The target was a BLUF domain-containing protein from Brevundimonas, a member of a family known for sensing blue light. Its site combined parts of helices near both ends of the sequence, a short strand with its flanking loops, and the C-terminal tail.

Target sequence: MIDRLVYRSQVENVPPEVTLERIFRISVPKNARLQITGALGFSGRNYIQLLEGPRPALDDLLQSLRAEPRHSNLRVLLRGSSQRQLLPNWSMARVDLARAAPRLDALLEAGGGLGLVTLMATLAHEGVTA

Starting antibody Fv: VH: QVQLVQSGAEVKKPGASVKVSCKASGYTFTNSSSNWVRQAPRQGLEWMGMIILASGRTRYAQKFKDRVTMTRDTSTSTVYMELSSLRSEDTAVYYCARRVSSGISPNRAYWGQGTLVTVSS VL: DIVMTQTPLSLSVTPGQPASISCRSSESVTLAEELIVLYWYLHKPGQPPQLLIYLVSKRASGVPDRFSGSGSGTDFTLKISRVEAEDVGVYYCMQDVKGKSTFGGGTKVEIK

Co-folded model of the target and the binder:
Amino acid sequence: MIDRLVYRSQVENVPPEVTLERIFRISVPKNARLQITGALGFSGRNYIQLLEGPRPALDDLLQSLRAEPRHSNLRVLLRGSSQRQLLPNWSMARVDLARAAPRLDALLEAGGGLGLVTLMATLAHEGVTA
Amino acid sequence: QVQLVQSGAEVKKPGASVKVSCKASGYTFTNSSSNWVRQAPRQGLEWMGMIILASGRTRYAQKFKDRVTMTRDTSTSTVYMELSSLRSEDTAVYYCARRVSSGISPNRAYWGQGTLVTVSS
Amino acid sequence: DIVMTQTPLSLSVTPGQPASISCRSSESVTLAEELIVLYWYLHKPGQPPQLLIYLVSKRASGVPDRFSGSGSGTDFTLKISRVEAEDVGVYYCMQDVKGKSTFGGGTKVEIK
Repeated sequence: MIDRLVYRSQVENVPPEVTLERIFRISVPKNARLQITGALGFSGRNYIQLLEGPRPALDDLLQSLRAEPRHSNLRVLLRGSSQRQLLPNWSMARVDLARAAPRLDALLEAGGGLGLVTLMATLAHEGVTA
Repeated sequence: QVQLVQSGAEVKKPGASVKVSCKASGYTFTNSSSNWVRQAPRQGLEWMGMIILASGRTRYAQKFKDRVTMTRDTSTSTVYMELSSLRSEDTAVYYCARRVSSGISPNRAYWGQGTLVTVSS
Repeated sequence: DIVMTQTPLSLSVTPGQPASISCRSSESVTLAEELIVLYWYLHKPGQPPQLLIYLVSKRASGVPDRFSGSGSGTDFTLKISRVEAEDVGVYYCMQDVKGKSTFGGGTKVEIK
């Protein structure tokens, strides 16, 4: 069993590329230590993260995220358990949400759900491995 | 651009071990996974295992689990594959392949040039 | 480990004619609805393997549109609409559904 979390947030008064670089740089070593894998993208309005890992690690991470003063409008879009890990090969994969903007917008209007999980995982897997 | 450079060809006797290195030149990627794939003469491609550079976690094919060890050095962006108790059947070209997520562009996959390991008496 | 079975073992094709290669997995390679972790590679002697198709049907960068992939469940197909001399080599399907990859046995494509 693996626990899964998808959330969106906004970071005000910071350019998106700066925010993405900081999240990515901090998250890769932290996720590695905590056995968390994931994907991160920016939609033009929201930062979206898909995370998978042990429940205690994700609980602690979410608590830290809710306490972080730089985030605004943090919203958990899905939390649950699964038998299959979707992102077994990355501490944090970068996904290009701009390539999926119309579908992403529709999924967010519907509340995220499993469709958003599938989109994020698909985009992470499009950066092809051996 | 980024290249994966593997160590040179090796000749080994049965029972010995071999350690093949694979280094990313020009840039250090800690957010990557490295796979090892081999091809023996007149055989197909065979996945041996993988290592996540950031964590050092490994997964091995069942066939090699007792004989393969993969390690990494994050400071040099280098991974190593060591295969022990070599047999003539281990004669093959060994490839590393690495998937990198840079945070700026879509994920990229890179392959090393291959390392010939010959096991003969 | 998931076994990938390819047919045929080899093809000899007249230039300009189509080719079709089948791949069957011993288990489902579906991670989630619409996410099937199935890839096709071309391996030419003296070169590293080259990715052709990812996620069943999506062509990798620089791969000509004469290559197409399809399939679902456990059955997958690579088609080459018009085989050219540069397409000679051994084709492999590969899955990565459990964080452990496995390759099919390969299909050698030759020109008559």

Residues are numbered sequentially along each chain, not by an antibody convention. All structures, and every gain or loss in binding, came from computation and were not checked by experiment. Each round altered the parent, meaning the best design up to that point, and was judged against it.

Round 1 tested heavy-chain R99A in CDR-H3, where the arginine lay against target W90 and hydrogen-bonded to the backbone of target A124. The swap was predicted to destabilize the complex and was dropped. The variant could not be placed reliably on the target, but a methyl group presumably supplied neither the reach nor the hydrogen bond of arginine.

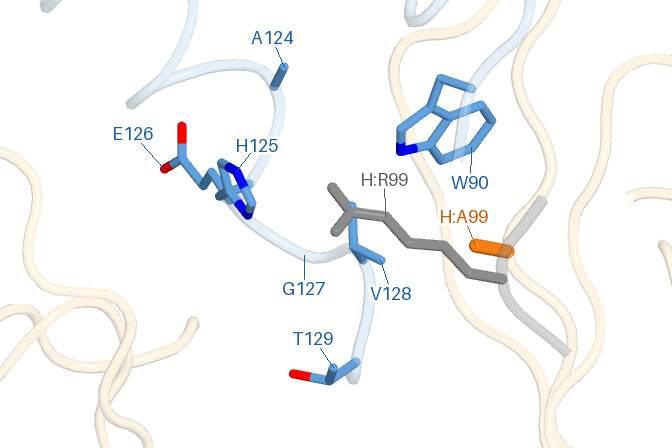
Heavy-chain R99A near target W90 and A124, with the old side chain gray, the new one orange and target residues blue. Here and below, any dashes link polar atoms that lie close in one sampled model; the discussion ignores those that don't recur across predictions.

Round 2 replaced the same arginine through heavy-chain R99S. This variant scored below the parent, and its binding geometry was also uncertain. Serine can donate a hydrogen bond, but was probably too short to bridge target W90 and A124.

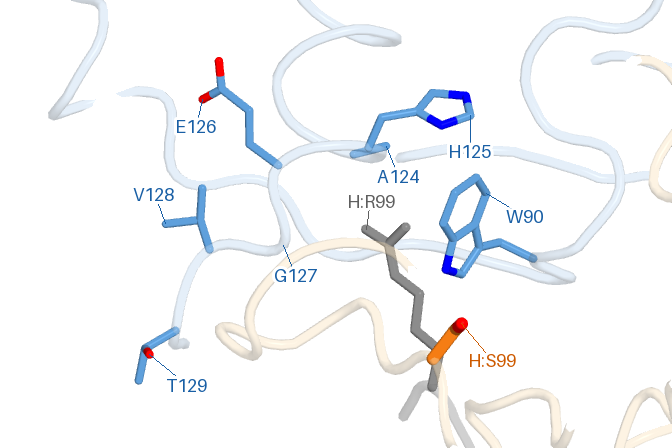
Heavy-chain R99S with target W90 and A124 through T129.

In round 3, heavy-chain R99F put an aromatic ring in place of the arginine beside target W90. By the model, the variant was far less likely to bind, and the starting design remained the parent. No dependable contacts emerged. Bulk alone seemed an inadequate substitute for a flexible side chain with a charged, hydrogen-bonding tip.

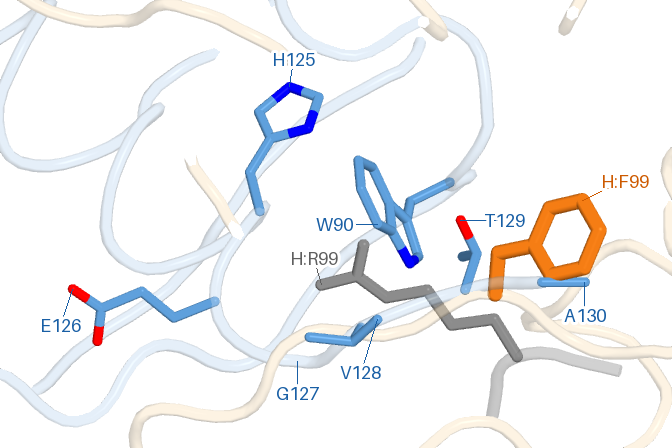
Heavy-chain R99F, laid onto the parent's pose, with target W90 and H125 through A130.

Round 4 introduced heavy-chain G103P, further along CDR-H3, where glycine made a backbone hydrogen bond to target R94. The variant scored far above the parent and replaced it. Proline kept that bond and settled against target L20, E21 and F24, although heavy-chain N31 lost its contact with F24. The ring probably helped by covering a largely nonpolar helical patch, and may also have stiffened the loop.

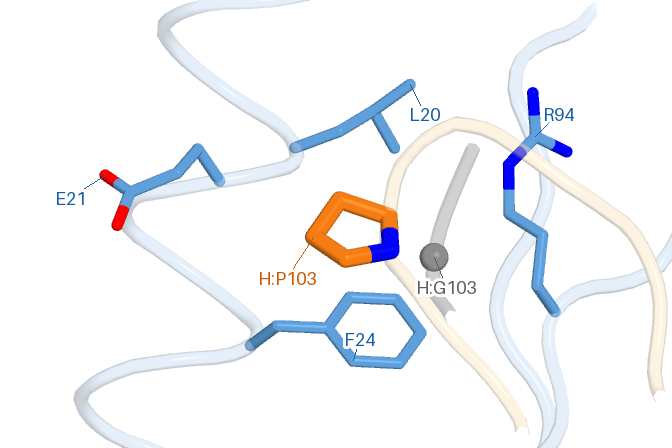
Heavy-chain G103P with target L20, E21, F24 and R94.

Round 5 turned to CDR-H2 with heavy-chain S55V, at a serine resting on target A32. The model judged binding less likely, so serine stayed. Valine still met A32, but packing was lost between heavy-chain M50 and target N89, and between heavy-chain R99 and target V128. The branched side chain may have shifted the fit without finding a new partner.

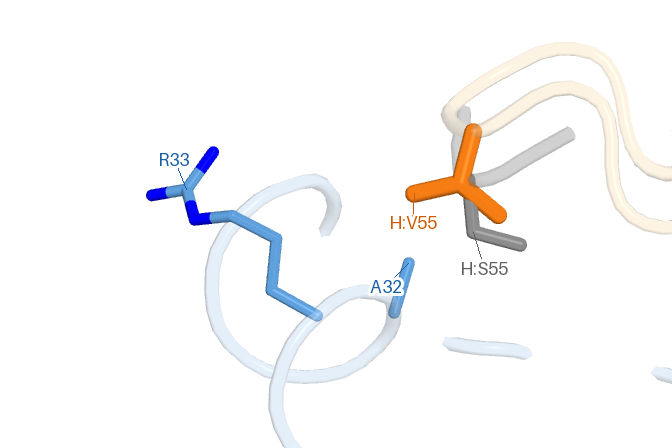
Heavy-chain S55V beside target A32 and R33.

The swap in round 6 was light-chain A32L, at a CDR-L1 alanine that grazed target L86 and T118. Predicted stability was essentially unchanged, and the parent was retained. Leucine packed against target L86, V117 and T118; the contacts did not explain why this brought no benefit.

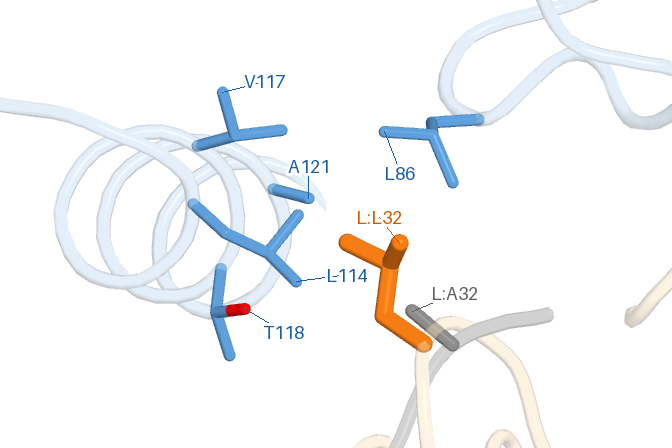
Light-chain A32L among target L86, V117 and T118.

Round 7 examined light-chain K98G in CDR-L3, where lysine had no persistent contact with the target. The swap was predicted to stabilize the complex and was carried forward. Glycine only brushed target P88, while light-chain E27 gained a salt bridge to target R84 and heavy-chain R59 lost a hydrogen bond to target N89. The benefit was probably indirect: removing a positive charge may have freed E27 to pair with R84, or glycine may have relaxed the loop.

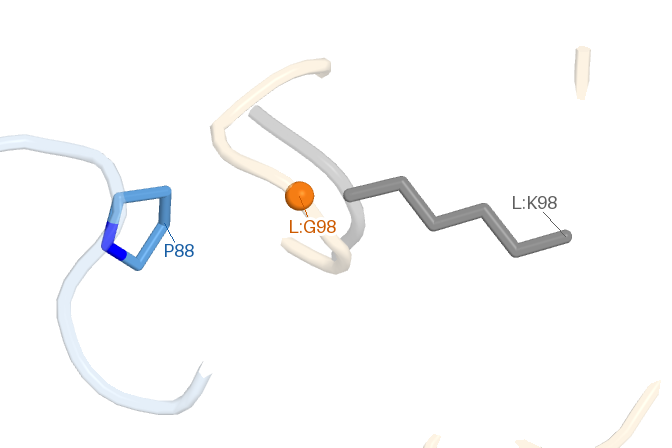
Light-chain K98G near target P88.

Round 8 combined heavy-chain I104Y+S105F in CDR-H3. The isoleucine had no consistent target partner, and the serine only just reached target R94. The pair scored above the parent, and both swaps were adopted. The tyrosine lightly touched target E21, and the phenylalanine stayed at the margin of R94. Such slight contacts did not account for the gain, which may have involved loop shape and could not be assigned to either swap alone.

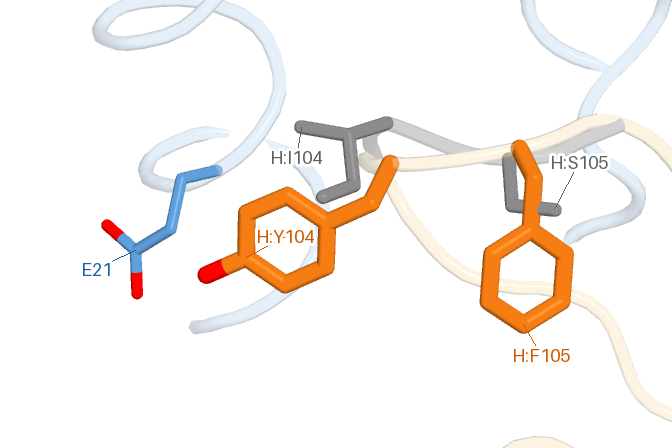
Heavy-chain I104Y+S105F with target E21.

In round 9, heavy-chain A109I enlarged a CDR-H3 alanine that sat against target T129. The variant scored about level with the parent and was not kept. The new residue formed backbone-to-backbone hydrogen bonds with target V128 and A130, while heavy-chain R99 lost its packing on V128. One grip on the tail appeared to have been traded for another.

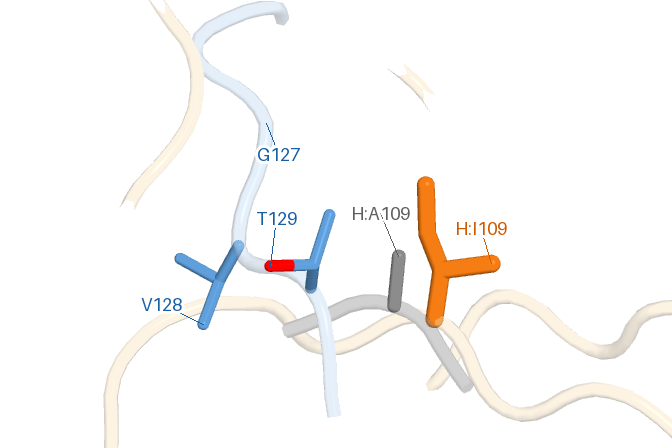
Heavy-chain A109I beside target G127, V128 and T129.

Round 10 applied light-chain A32L to the updated parent, whose alanine still skimmed target L86 and T118. By the model, binding was about as likely as before, and alanine remained. Leucine engaged target L86, L114, V117 and T118. Heavy-chain R59 and R99 gained hydrogen bonds to target Q85 and W90, respectively, but light-chain T30 lost its bond to target R84 and light-chain L35 left target H125. These gains and losses may have cancelled.

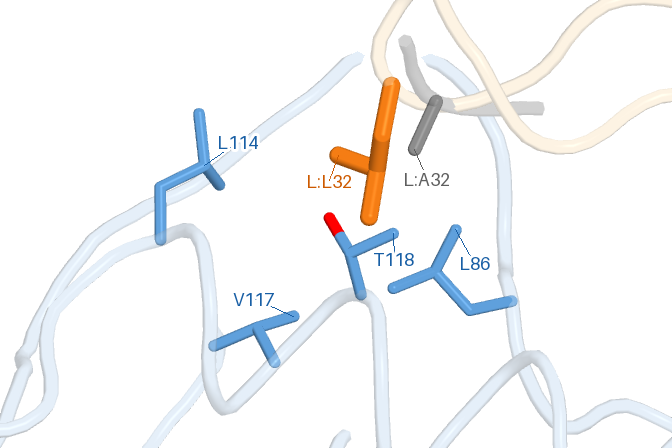
Light-chain A32L with target L86, L114, V117 and T118.

Round 11 paired light-chain L35V+G99E. The CDR-L1 leucine lay across target A121, T122 and H125, and the CDR-L3 glycine made glancing contact with target P88 and N89. The pair was predicted to destabilize the complex greatly and was discarded. Valine met target T118 instead, and glutamate scarcely reached N89. Heavy-chain R59 also lost its packing on P88, and light-chain T30 its bond to target R84. Valine may have been too short for the helical patch, or glutamate poorly accommodated in its loop; the two effects were not separated.

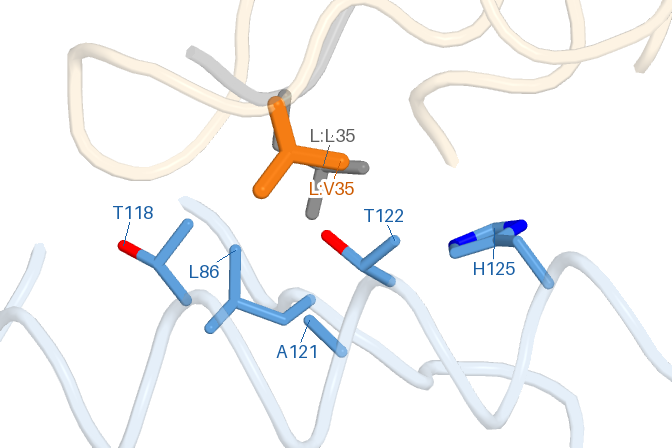
Light-chain L35V with target T118, A121, T122 and H125.

Light-chain S28Y+T30M, in round 12, changed two CDR-L1 residues whose backbones hydrogen-bonded to target R84. Predicted stability hardly moved, leaving the parent in place. Both bonds survived, while heavy-chain N107 shifted its packing from target W90 to R94. The positions probably tolerated larger side chains because they bound through the main chain.

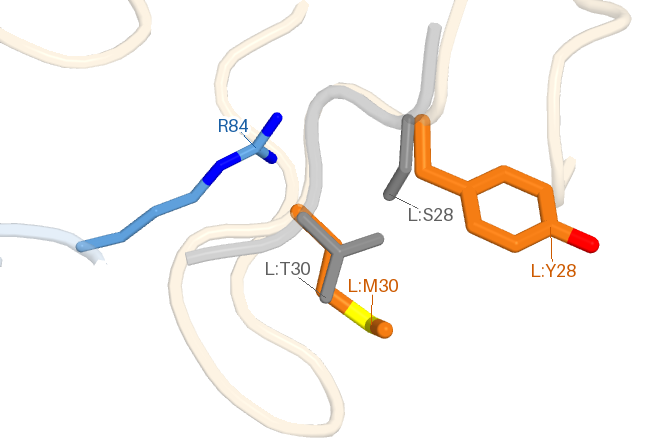
Light-chain S28Y+T30M around target R84.

Round 13 tested light-chain E34G, at a CDR-L1 glutamate in faint contact with target T118. The variant scored much like the parent and was set aside. Glycine was similarly peripheral, grazing target T122, which suggested that the acidic side chain contributed little in this parent.

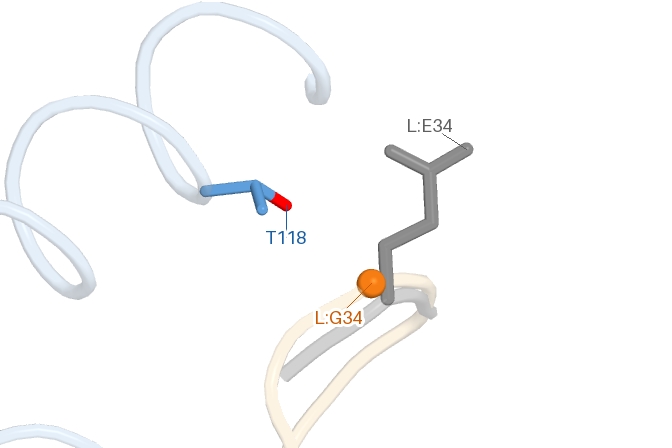
Light-chain E34G near target T118.

Round 14 made heavy-chain P103G, at the proline that covered target L20, E21 and F24 and hydrogen-bonded through its backbone to target R94. The model found the variant less likely to bind, so proline was retained. Glycine preserved a backbone bond to R94 but gave up the helical packing, and heavy-chain R99 and N107 both came away from target W90. Heavy-chain N31 regained F24 and heavy-chain N107 bonded to the backbone of target E126, apparently without compensating. This supported the inference from round 4 that the ring itself mattered.

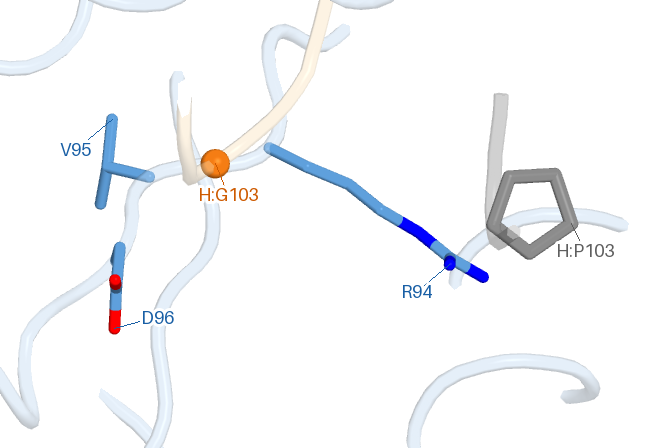
Heavy-chain P103G, with the parent laid onto the variant's pose, near target R94, V95 and D96.

Round 15 introduced heavy-chain M50Q+I52Y in CDR-H2, where methionine rested on target N89 and isoleucine lay at the edge of target P88, N89 and S91. The pair was predicted to leave stability about the same and was not adopted. Glutamine hydrogen-bonded to N89, and tyrosine packed against S91 while bonding to its backbone and side chain. The new bonds may only have repaid the cost of stripping water from these polar groups.

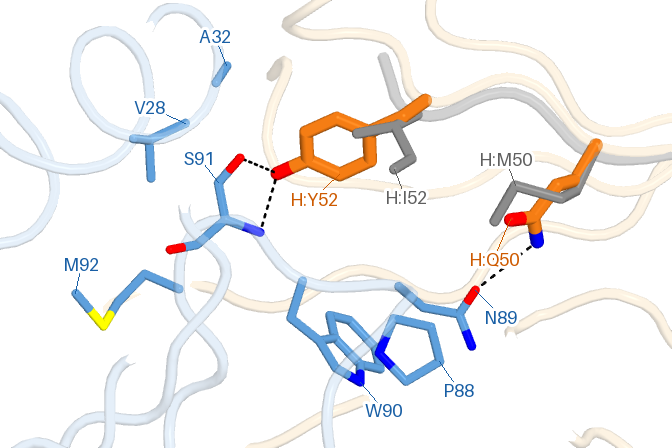
Heavy-chain M50Q+I52Y with target P88, N89 and S91.

The best design overall was therefore the round 8 variant, carrying heavy-chain G103P+I104Y+S105F and light-chain K98G. It scored far above the starting design, and its interface was modelled with confidence.

Final design: VH: QVQLVQSGAEVKKPGASVKVSCKASGYTFTNSSSNWVRQAPRQGLEWMGMIILASGRTRYAQKFKDRVTMTRDTSTSTVYMELSSLRSEDTAVYYCARRVSSPYFPNRAYWGQGTLVTVSS VL: DIVMTQTPLSLSVTPGQPASISCRSSESVTLAEELIVLYWYLHKPGQPPQLLIYLVSKRASGVPDRFSGSGSGTDFTLKISRVEAEDVGVYYCMQDVGGKSTFGGGTKVEIK

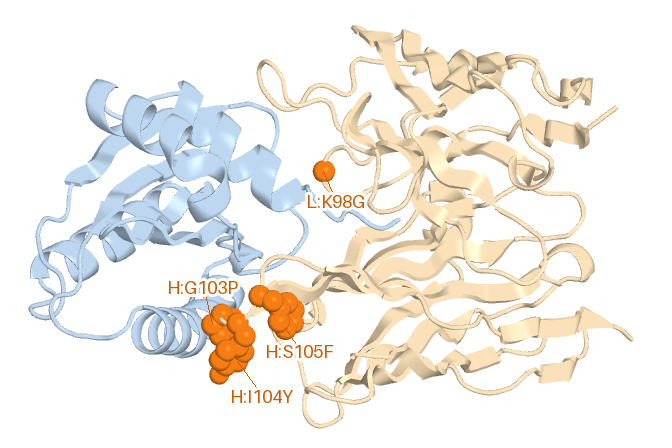
The whole final complex, with the target pale blue, the binder pale orange and side chains that differ from the start as orange spheres.

Taken together, the predictions favored a binder anchored by CDR-H3. Heavy-chain position 103 called for proline, packed against target L20, E21 and F24 with its backbone bonded to R94. Heavy-chain position 99 called for arginine beside target W90, in preference to alanine, serine and especially phenylalanine. Aromatic residues at heavy-chain 104 and 105 were favored as a pair. In the light chain, the preferred arrangement had glycine at 98, E27 and the CDR-L1 backbone holding target R84, and L35 spanning target A121, T122 and H125. The predictions argued against valine at heavy-chain 55 and against the combined light-chain L35V+G99E swap. They gave no clear reward for extra packing at light-chain 32 or extra hydrogen bonds at heavy-chain 50, 52 and 109, so added contacts alone were a poor guide to a better design.